# Side-chain edits in a nanobody designed against a DUF4258 protein

The target was a DUF4258 domain-containing protein from unclassified Elusimicrobiota.

Target sequence: MVVTYTKHCEIRIKQRNLKKSYIEQTVLKPDKTIDSFGKRKLAQKKLFDKTLEVVFIQENNDFIIITAYWLTEVKE

Starting nanobody, numbered sequentially along the chain: QVQLQESGGGLVQAGGSLRLSCAASGRTISSLNIGWFRQAPGKEREFVAAVRVSSGRTYYADSVKGRFTISRDNAKNTVFLQMNSLKPEDTAVYYCAGQDGGYPLSIDDLYDYWGKGTQVTVSS

In silico complex, binder last:
């Protein structure tokens, strides 16, 4: 099992003050997973008082992280 | 596969209005969520407004609610951003962006199709 981050994702993780450990917990043991366009999936996990959403592609046992963000920061 | 082109930017006095256009080619706008983002010098790109294709619902950042209106013209394959009661704080490059559905509308990372941007400058 390999978790790979795109360069864009690495930049966004730092900007959003997110830890890779949170992202990996979320994709490996999500509270909810939603299929999306193409091979992209969304994993959600409640961490602390917020929900983390991670957008990723899964090929066999490998995970490619596209982006991650706290849902409580998203406007309706 | 999809190209987006903004137009309608320019210099305007505070309190004035501008209408931005986002013309799409390659796909119809009825197959995409369309959003507007803006970036002022030295600041991060921020969400302005979007329309969700599946519901037709419109969404706005708090800073522009009541002043900006997003709309679609499917016949022209164009999305508009009507900007009223403009403030100097609205000065930025405005970007149109397109997203295949299923994602939050305010996260710029989740838009795969981007225009080159159009400058809006609001003088005091």
């Amino acid at each position: 099992m390999v978790v790979t981050y795109t360069k864009h994702c690495e930049i966004r993780i730092k900007q959003r003050n997110l830890k890779k450990s949170y992202i990996e917990q979320t994709v490996l043991k999500p509270d909810k997973t939603i299929d999306s366009f193409g091979k992209r999936k969304l994993a959600q996990k409640k961490l602390f008082d917020k929900t983390l959403e991670v957008v990723f592609i899964q090929e066999n046992n490998d995970f490619i992280i596209i982006t991650a963000y706290w849902l409580t920061e998203v406007k309706e | 596969q999809v190209q987006l082109q903004e137009s309608g930017g320019g210099l305007v006095q505070a309190g004035g209005s501008l209408r931005l256009s986002c013309a799409a080619s390659g796909r119809t706008i009825s197959s995409l969520n369309i959003g507007w983002f803006r970036q002022a010098p030295g600041k991060e790109r921020e969400f302005v407004a979007a329309v969700r294709v599946s519901s037709g619902r419109t969404y706005y950042a708090d800073s522009v609610k009541g002043r900006f209106t997003i709309s679609r013209d499917n016949a022209k394959n164009t999305v508009f951003l009507q900007m009223n009661s403009l403030k100097p704080e609205d000065t930025a490059v405005y970007y149109c962006a397109g997203q295949d559905g299923g994602y939050p509308l305010s996260i710029d990372d989740l838009y795969d199709y981007w225009g080159k941007g159009t400058q809006v400058t609001v003088s005091s």

All structures were modeled, so every effect on binding should be read as a prediction rather than a measurement.

## Trial 1: D100N+L110P+D112K

D100N+L110P+D112K, all in CDR3, gave lower predicted affinity than the starting design. The edits removed negative charges, added a positive one and constrained the loop with a proline. Neither design could be placed reliably on the target, so contacts could not explain the difference. The starting design remained the parent, the leading design on which the next trial was built.

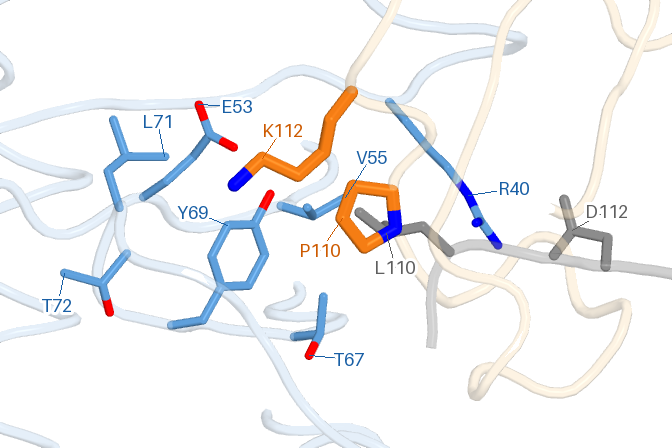
L110P and D112K near target Arg40, Val55 and Tyr69, with old side chains in gray, new ones in orange and target residues in blue. Only one of the repeated predictions is pictured each time, with dashes for its possible hydrogen bonds; the text follows the consensus of the predictions, so the two can differ.

## Trial 2: G102T+P104R

With G102T+P104R in CDR3, predicted affinity was much higher, and a well-defined pose emerged. The new Arg104 formed a salt bridge with target Glu53 and lay against target Tyr69, Val74 and Glu76, whereas Thr102 only grazed target Ser36. Arginine plausibly suited this site by combining a long stem for packing with a charged tip, although neither edit was tested alone. This variant became the parent.

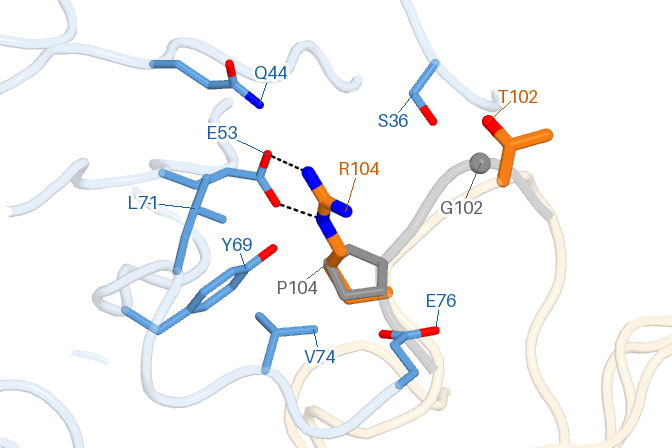
P104R and G102T with target Ser36, Glu53, Tyr69, Val74 and Glu76.

## Trial 3: L105K

L105K, in CDR3, was predicted to impair binding severely and was discarded. The parent's Leu105 had made a backbone hydrogen bond to target Glu76, but the variant had no reliable pose. Lysine can offer the same backbone groups, so that contact did not explain the loss.

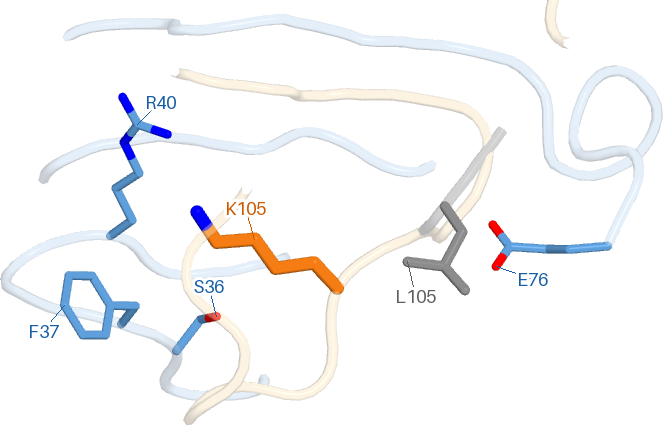
L105K laid onto the parent's pose, near target Phe37, Arg40 and Glu76.

## Trial 4: L105I+I107F

Predicted affinity was lower for L105I+I107F, and the parent was retained. Ile105 kept the backbone hydrogen bond to target Glu76 and also packed against it. Phe107 preserved the contacts of Ile107 with target Tyr69 and Val74 while reaching target Arg16.

Elsewhere, framework Glu44 gained a hydrogen bond to target Gln15, but binder Ser106 lost its backbone hydrogen bond to target Glu76, and binder Leu110 left target Tyr69. The bulky ring or the branched isoleucine may have displaced neighboring parts of CDR3.

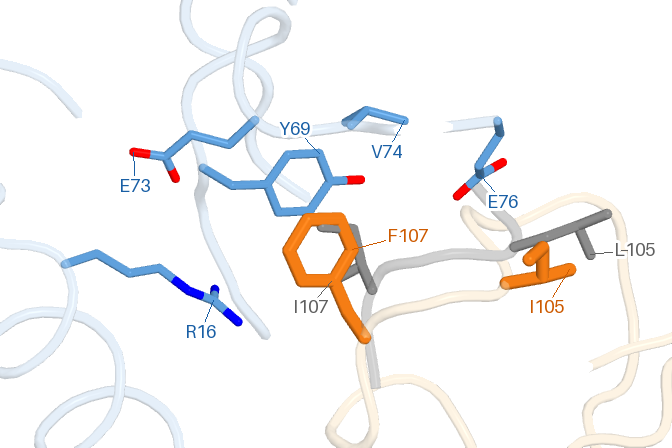
I107F and L105I with target Arg16, Tyr69, Val74 and Glu76.

## Trial 5: D108E

D108E, in CDR3, left predicted affinity essentially unchanged and was not adopted. Binder Asp108 had formed salt bridges with Arg12 and Arg16 on a target helix, and the longer glutamate kept only the bridge to Arg12. Framework Arg45, however, no longer lay close to the like-charged target Arg12, and that relief may have offset the lost bridge.

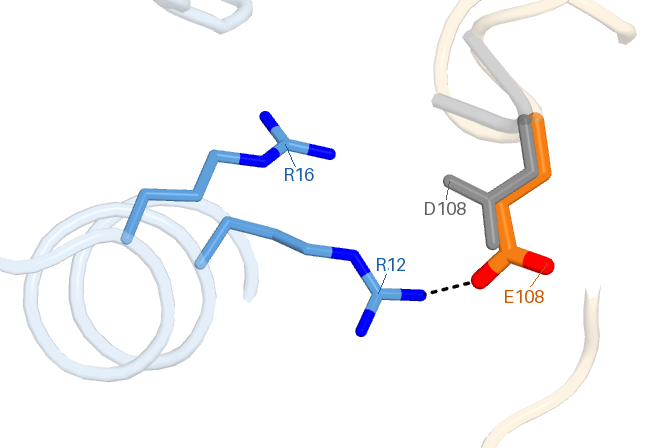
D108E beside target Arg12 and Arg16.

## Trial 6: I107D+D112G

A large drop in predicted affinity followed I107D+D112G, so the parent stood. Binder Ile107 had rested on target Tyr69 and Val74, and binder Asp112 had formed a salt bridge with target Arg40. The variant lacked a dependable pose. Placing a carboxylate on a nonpolar patch and deleting a charge pair could each have been costly.

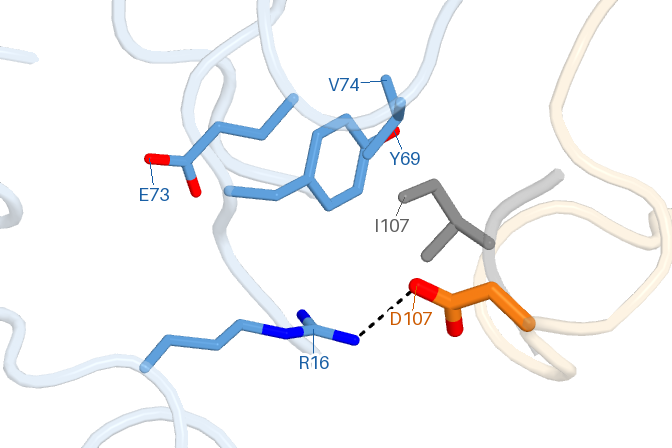
I107D near target Arg16, Tyr69 and Val74.

## Trial 7: Y59H+L105K+D108E

Y59H+L105K+D108E was predicted to improve binding greatly and became the parent. The pose shifted. In CDR2, His59 packed against target Glu76, as the tyrosine had. Position 105 exchanged its bond to Glu76 for a backbone-to-backbone hydrogen bond and packing with target Val74. Glu108 kept the salt bridge to target Arg12, gave up target Arg16, and both packed against and hydrogen-bonded to target His8.

Binder Arg57 gained a salt bridge with target Glu76. In the framework, Glu44 met target Ile11, and Arg45 replaced its like-charge approach to target Arg12 with a backbone hydrogen bond. Binder Asp100 and Tyr103 left target Phe37 and Ser36, respectively.

Alone, L105K had been strongly unfavorable and D108E neutral, so their effects seemed to depend on context. Y59H was never isolated, and the gain could be assigned only to the combination.

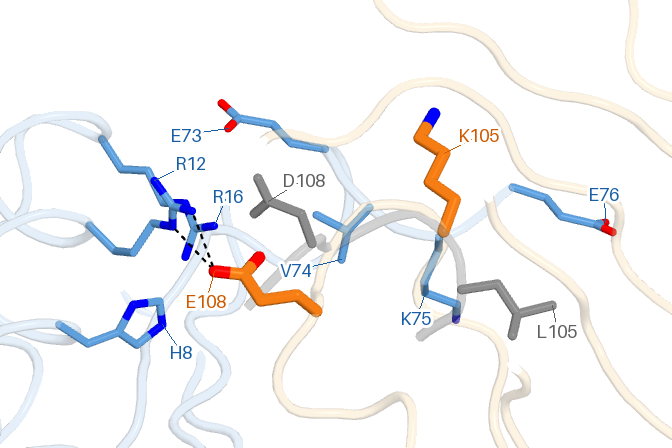
D108E and L105K with target His8, Arg12, Arg16, Val74 and Glu76.

## Trial 8: R57K+R104K+D112W

For R57K+R104K+D112W, predicted affinity was far lower, and the edits were dropped. Binder Lys57 made no stable contact where arginine had paired with target Glu76. Lys104 touched target Val74 and Glu76 but lost the salt bridge to target Glu53 and the packing on Leu71. Trp112 lay against target Phe37, as the aspartate had.

Binder His59 and Lys105 also lost their contacts with target Glu76 and Val74, respectively. Positive charge alone appeared insufficient, perhaps because lysine lacks the reach and broad hydrogen-bonding group of arginine, though the tryptophan may have contributed.

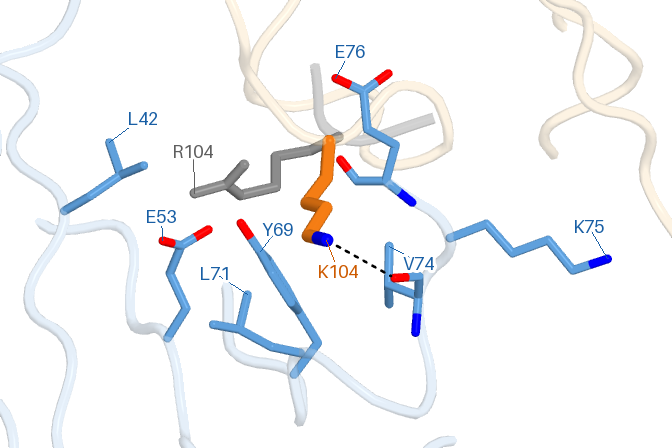
R104K with target Glu53, Leu71, Val74 and Glu76.

## Trial 9: R52Y+S55D

The CDR2 pair R52Y+S55D was predicted to impair binding greatly and was not kept. Tyr52 still packed against target Glu76 but could not reproduce the arginine's salt bridge. Asp55 lost the serine's hydrogen bond to the same glutamate, which probably repelled it.

The pose moved, breaking the bridge from binder Arg104 to target Glu53 and the framework contacts with target Ile11 and Arg12. New contacts from binder His59, Asp100 and Tyr103, to the target's Glu76 backbone, Phe37 and Ser36 respectively, apparently did not compensate.

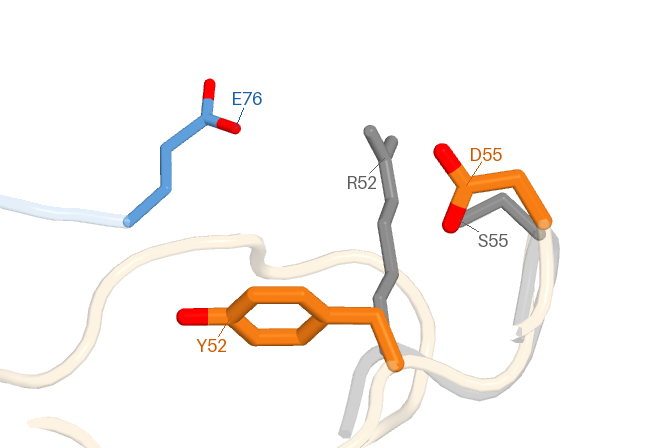
R52Y and S55D around target Glu76, with the parent laid onto the new pose.

## Trial 10: E108D+D109G

Predicted affinity fell sharply with E108D+D109G, leaving the parent in place. The variant could not be positioned with confidence. In the parent, both acidic residues had hydrogen-bonded to target His8, with Glu108 also bridging to target Arg12. Binder Asp109 had additionally packed against target Ile66 and Thr67 and made a backbone hydrogen bond to target Arg40. Because aspartate at 108 had been tolerated earlier, the glycine was the likelier cause, although that comparison came from a different pose.

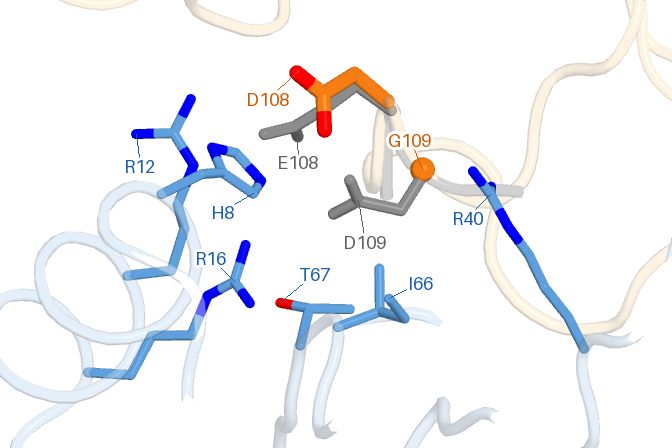
D109G and E108D laid onto the parent's pose, near target His8, Arg12, Ile66 and Thr67.

## Trial 11: R57Y+R104G

R57Y+R104G gave much lower predicted affinity and was set aside. No credible pose remained once the binder lost the arginines that had paired with target Glu76 and Glu53. Glycine also lacked the stem with which Arg104 had covered target Leu71 and Val74. Either the lost charges or the lost packing could have been responsible.

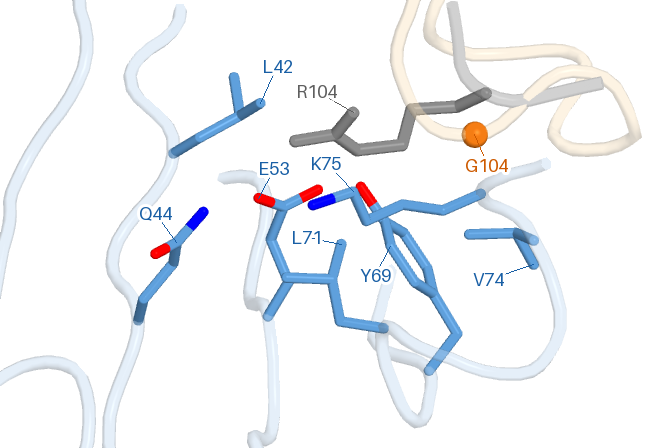
R104G laid onto the parent's pose, near target Glu53, Leu71 and Val74.

## Trial 12: I107V

I107V made no appreciable difference to predicted affinity, and the parent kept its isoleucine. Valine contacted the same target residues, Tyr69 and Val74. Together with the earlier phenylalanine and aspartate variants, each of which carried another edit, this suggested that a compact aliphatic side chain was sufficient here.

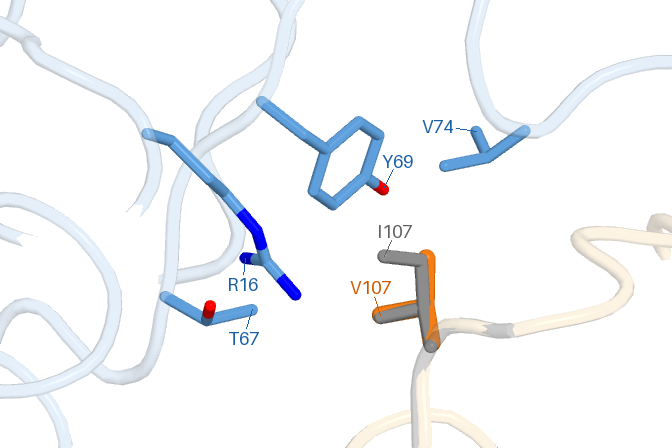
I107V against target Tyr69 and Val74.

## Trial 13: Y103K+K105H

The CDR3 edits Y103K+K105H were predicted to impair binding and were not carried forward. Binder Tyr103 had only brushed target Val74, Lys75 and Glu76, whereas Lys103 formed a backbone-to-backbone hydrogen bond with Glu76. His105 retained the lysine's contacts with target Val74 and added a hydrogen bond to its backbone. These added bonds left the decline unexplained.

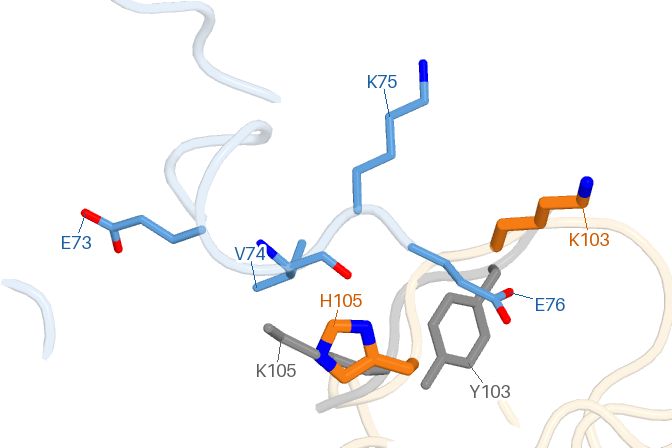
K105H and Y103K beside target Val74, Lys75 and Glu76.

## Trial 14: R52G+S55A+R104Q

Under R52G+S55A+R104Q, predicted affinity was far lower, and the parent was unchanged. The variant had no trustworthy pose. The CDR2 edits removed a salt bridge and a hydrogen bond to target Glu76, while neutral Gln104 could not form a salt bridge with target Glu53. Weakening both acidic sites at once probably accounted for the loss.

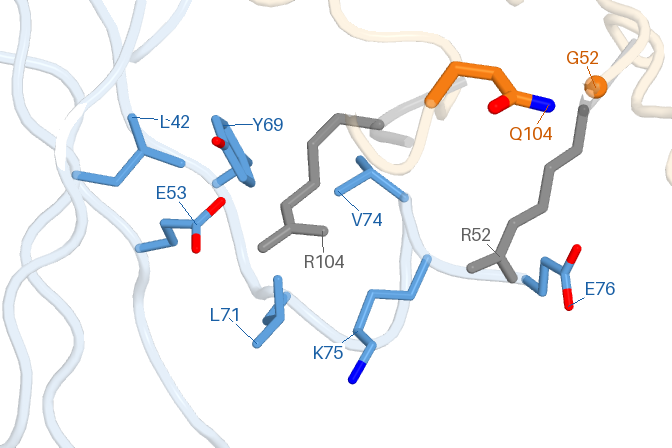
R104Q and R52G laid onto the parent's pose, near target Glu53, Val74 and Glu76.

## Trial 15: Y103F

Predicted affinity was higher with Y103F, which became the parent. Where the tyrosine had made only glancing contacts, Phe103 packed against target Glu76, and binder His59 gained a hydrogen bond to that residue. This single edit isolated the removal of the hydroxyl, which may have let the ring settle against the glutamate's nonpolar atoms.

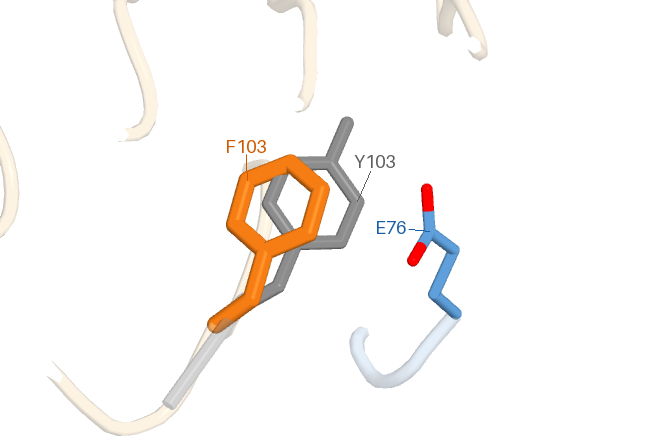
Y103F beside target Glu76.

## Trial 16: T102S+R104W+D109L

T102S+R104W+D109L was predicted to impair binding severely and was discarded. The variant adopted no reliable pose. Binder Thr102 had scarcely reached target Ile34 and Leu42, so the other edits seemed more consequential. Trp104 could not pair with target Glu53 as arginine had, and Leu109 could not supply the aspartate's hydrogen bond to target His8.

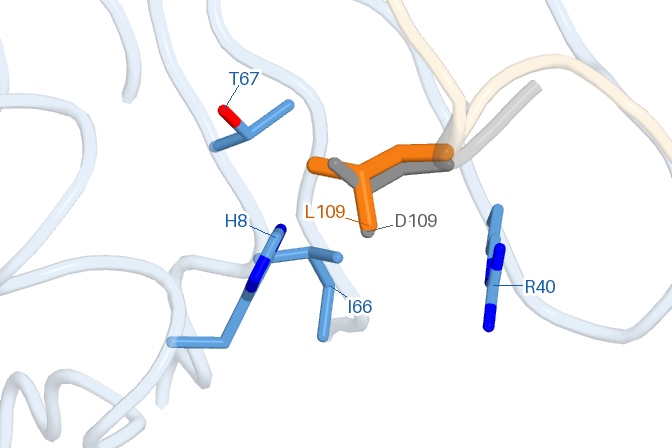
D109L laid onto the parent's pose, near target His8, Arg40, Ile66 and Thr67.

## The final design

The best design came from trial 15 and carried Y59H+G102T+Y103F+P104R+L105K+D108E. It had a confidently modeled interface and far higher predicted affinity than the starting nanobody.

Final sequence: QVQLQESGGGLVQAGGSLRLSCAASGRTISSLNIGWFRQAPGKEREFVAAVRVSSGRTHYADSVKGRFTISRDNAKNTVFLQMNSLKPEDTAVYYCAGQDGTFRKSIEDLYDYWGKGTQVTVSS

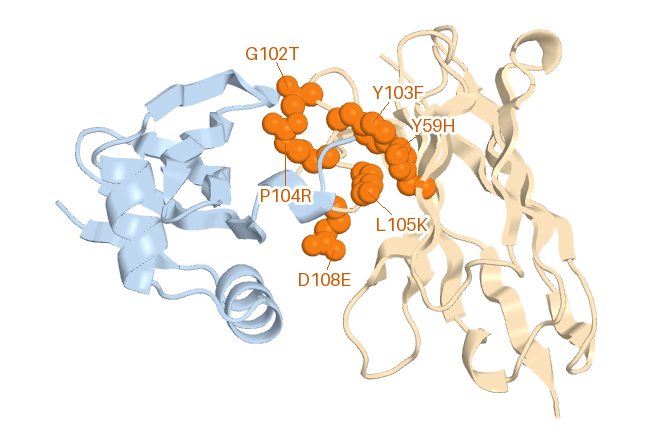
The final complex, with the target in pale blue, the binder in pale orange and side chains that differ from the start as orange spheres.

## What the target wants from a binder

The predictions favored arginine at binder position 104, pairing with target Glu53 and covering target Leu71 and Val74. Every variant with lysine, glycine, glutamine or tryptophan there fared far worse, although each carried other edits. Around the target's terminal Glu76, they favored basic or hydrogen-bonding CDR2 residues, namely Arg52, Ser55, Arg57 and His59, together with the nonpolar ring of Phe103.

The basic target helix was best matched by acidic residues, with binder Glu108 engaging target His8 and Arg12, and binder Asp109 engaging target His8, Ile66 and Thr67. Framework Glu44 and Arg45 rested on the same helix. Target Tyr69 and Val74 suited isoleucine or valine at binder position 107, while binder Leu110 covered target Leu42 and Val55, and binder Asp112 lay on target Phe37. Binder Lys105 held the backbone of target Val74, but it was favored only when introduced alongside His59 and Glu108.

The predictions argued against replacing the interface arginines, placing an acid beside target Glu76, removing binder Asp109 or Asp112, and putting a charged or bulky residue at 107. These cautions all rested on combined edits, so they applied more firmly to the overall pattern than to any single position.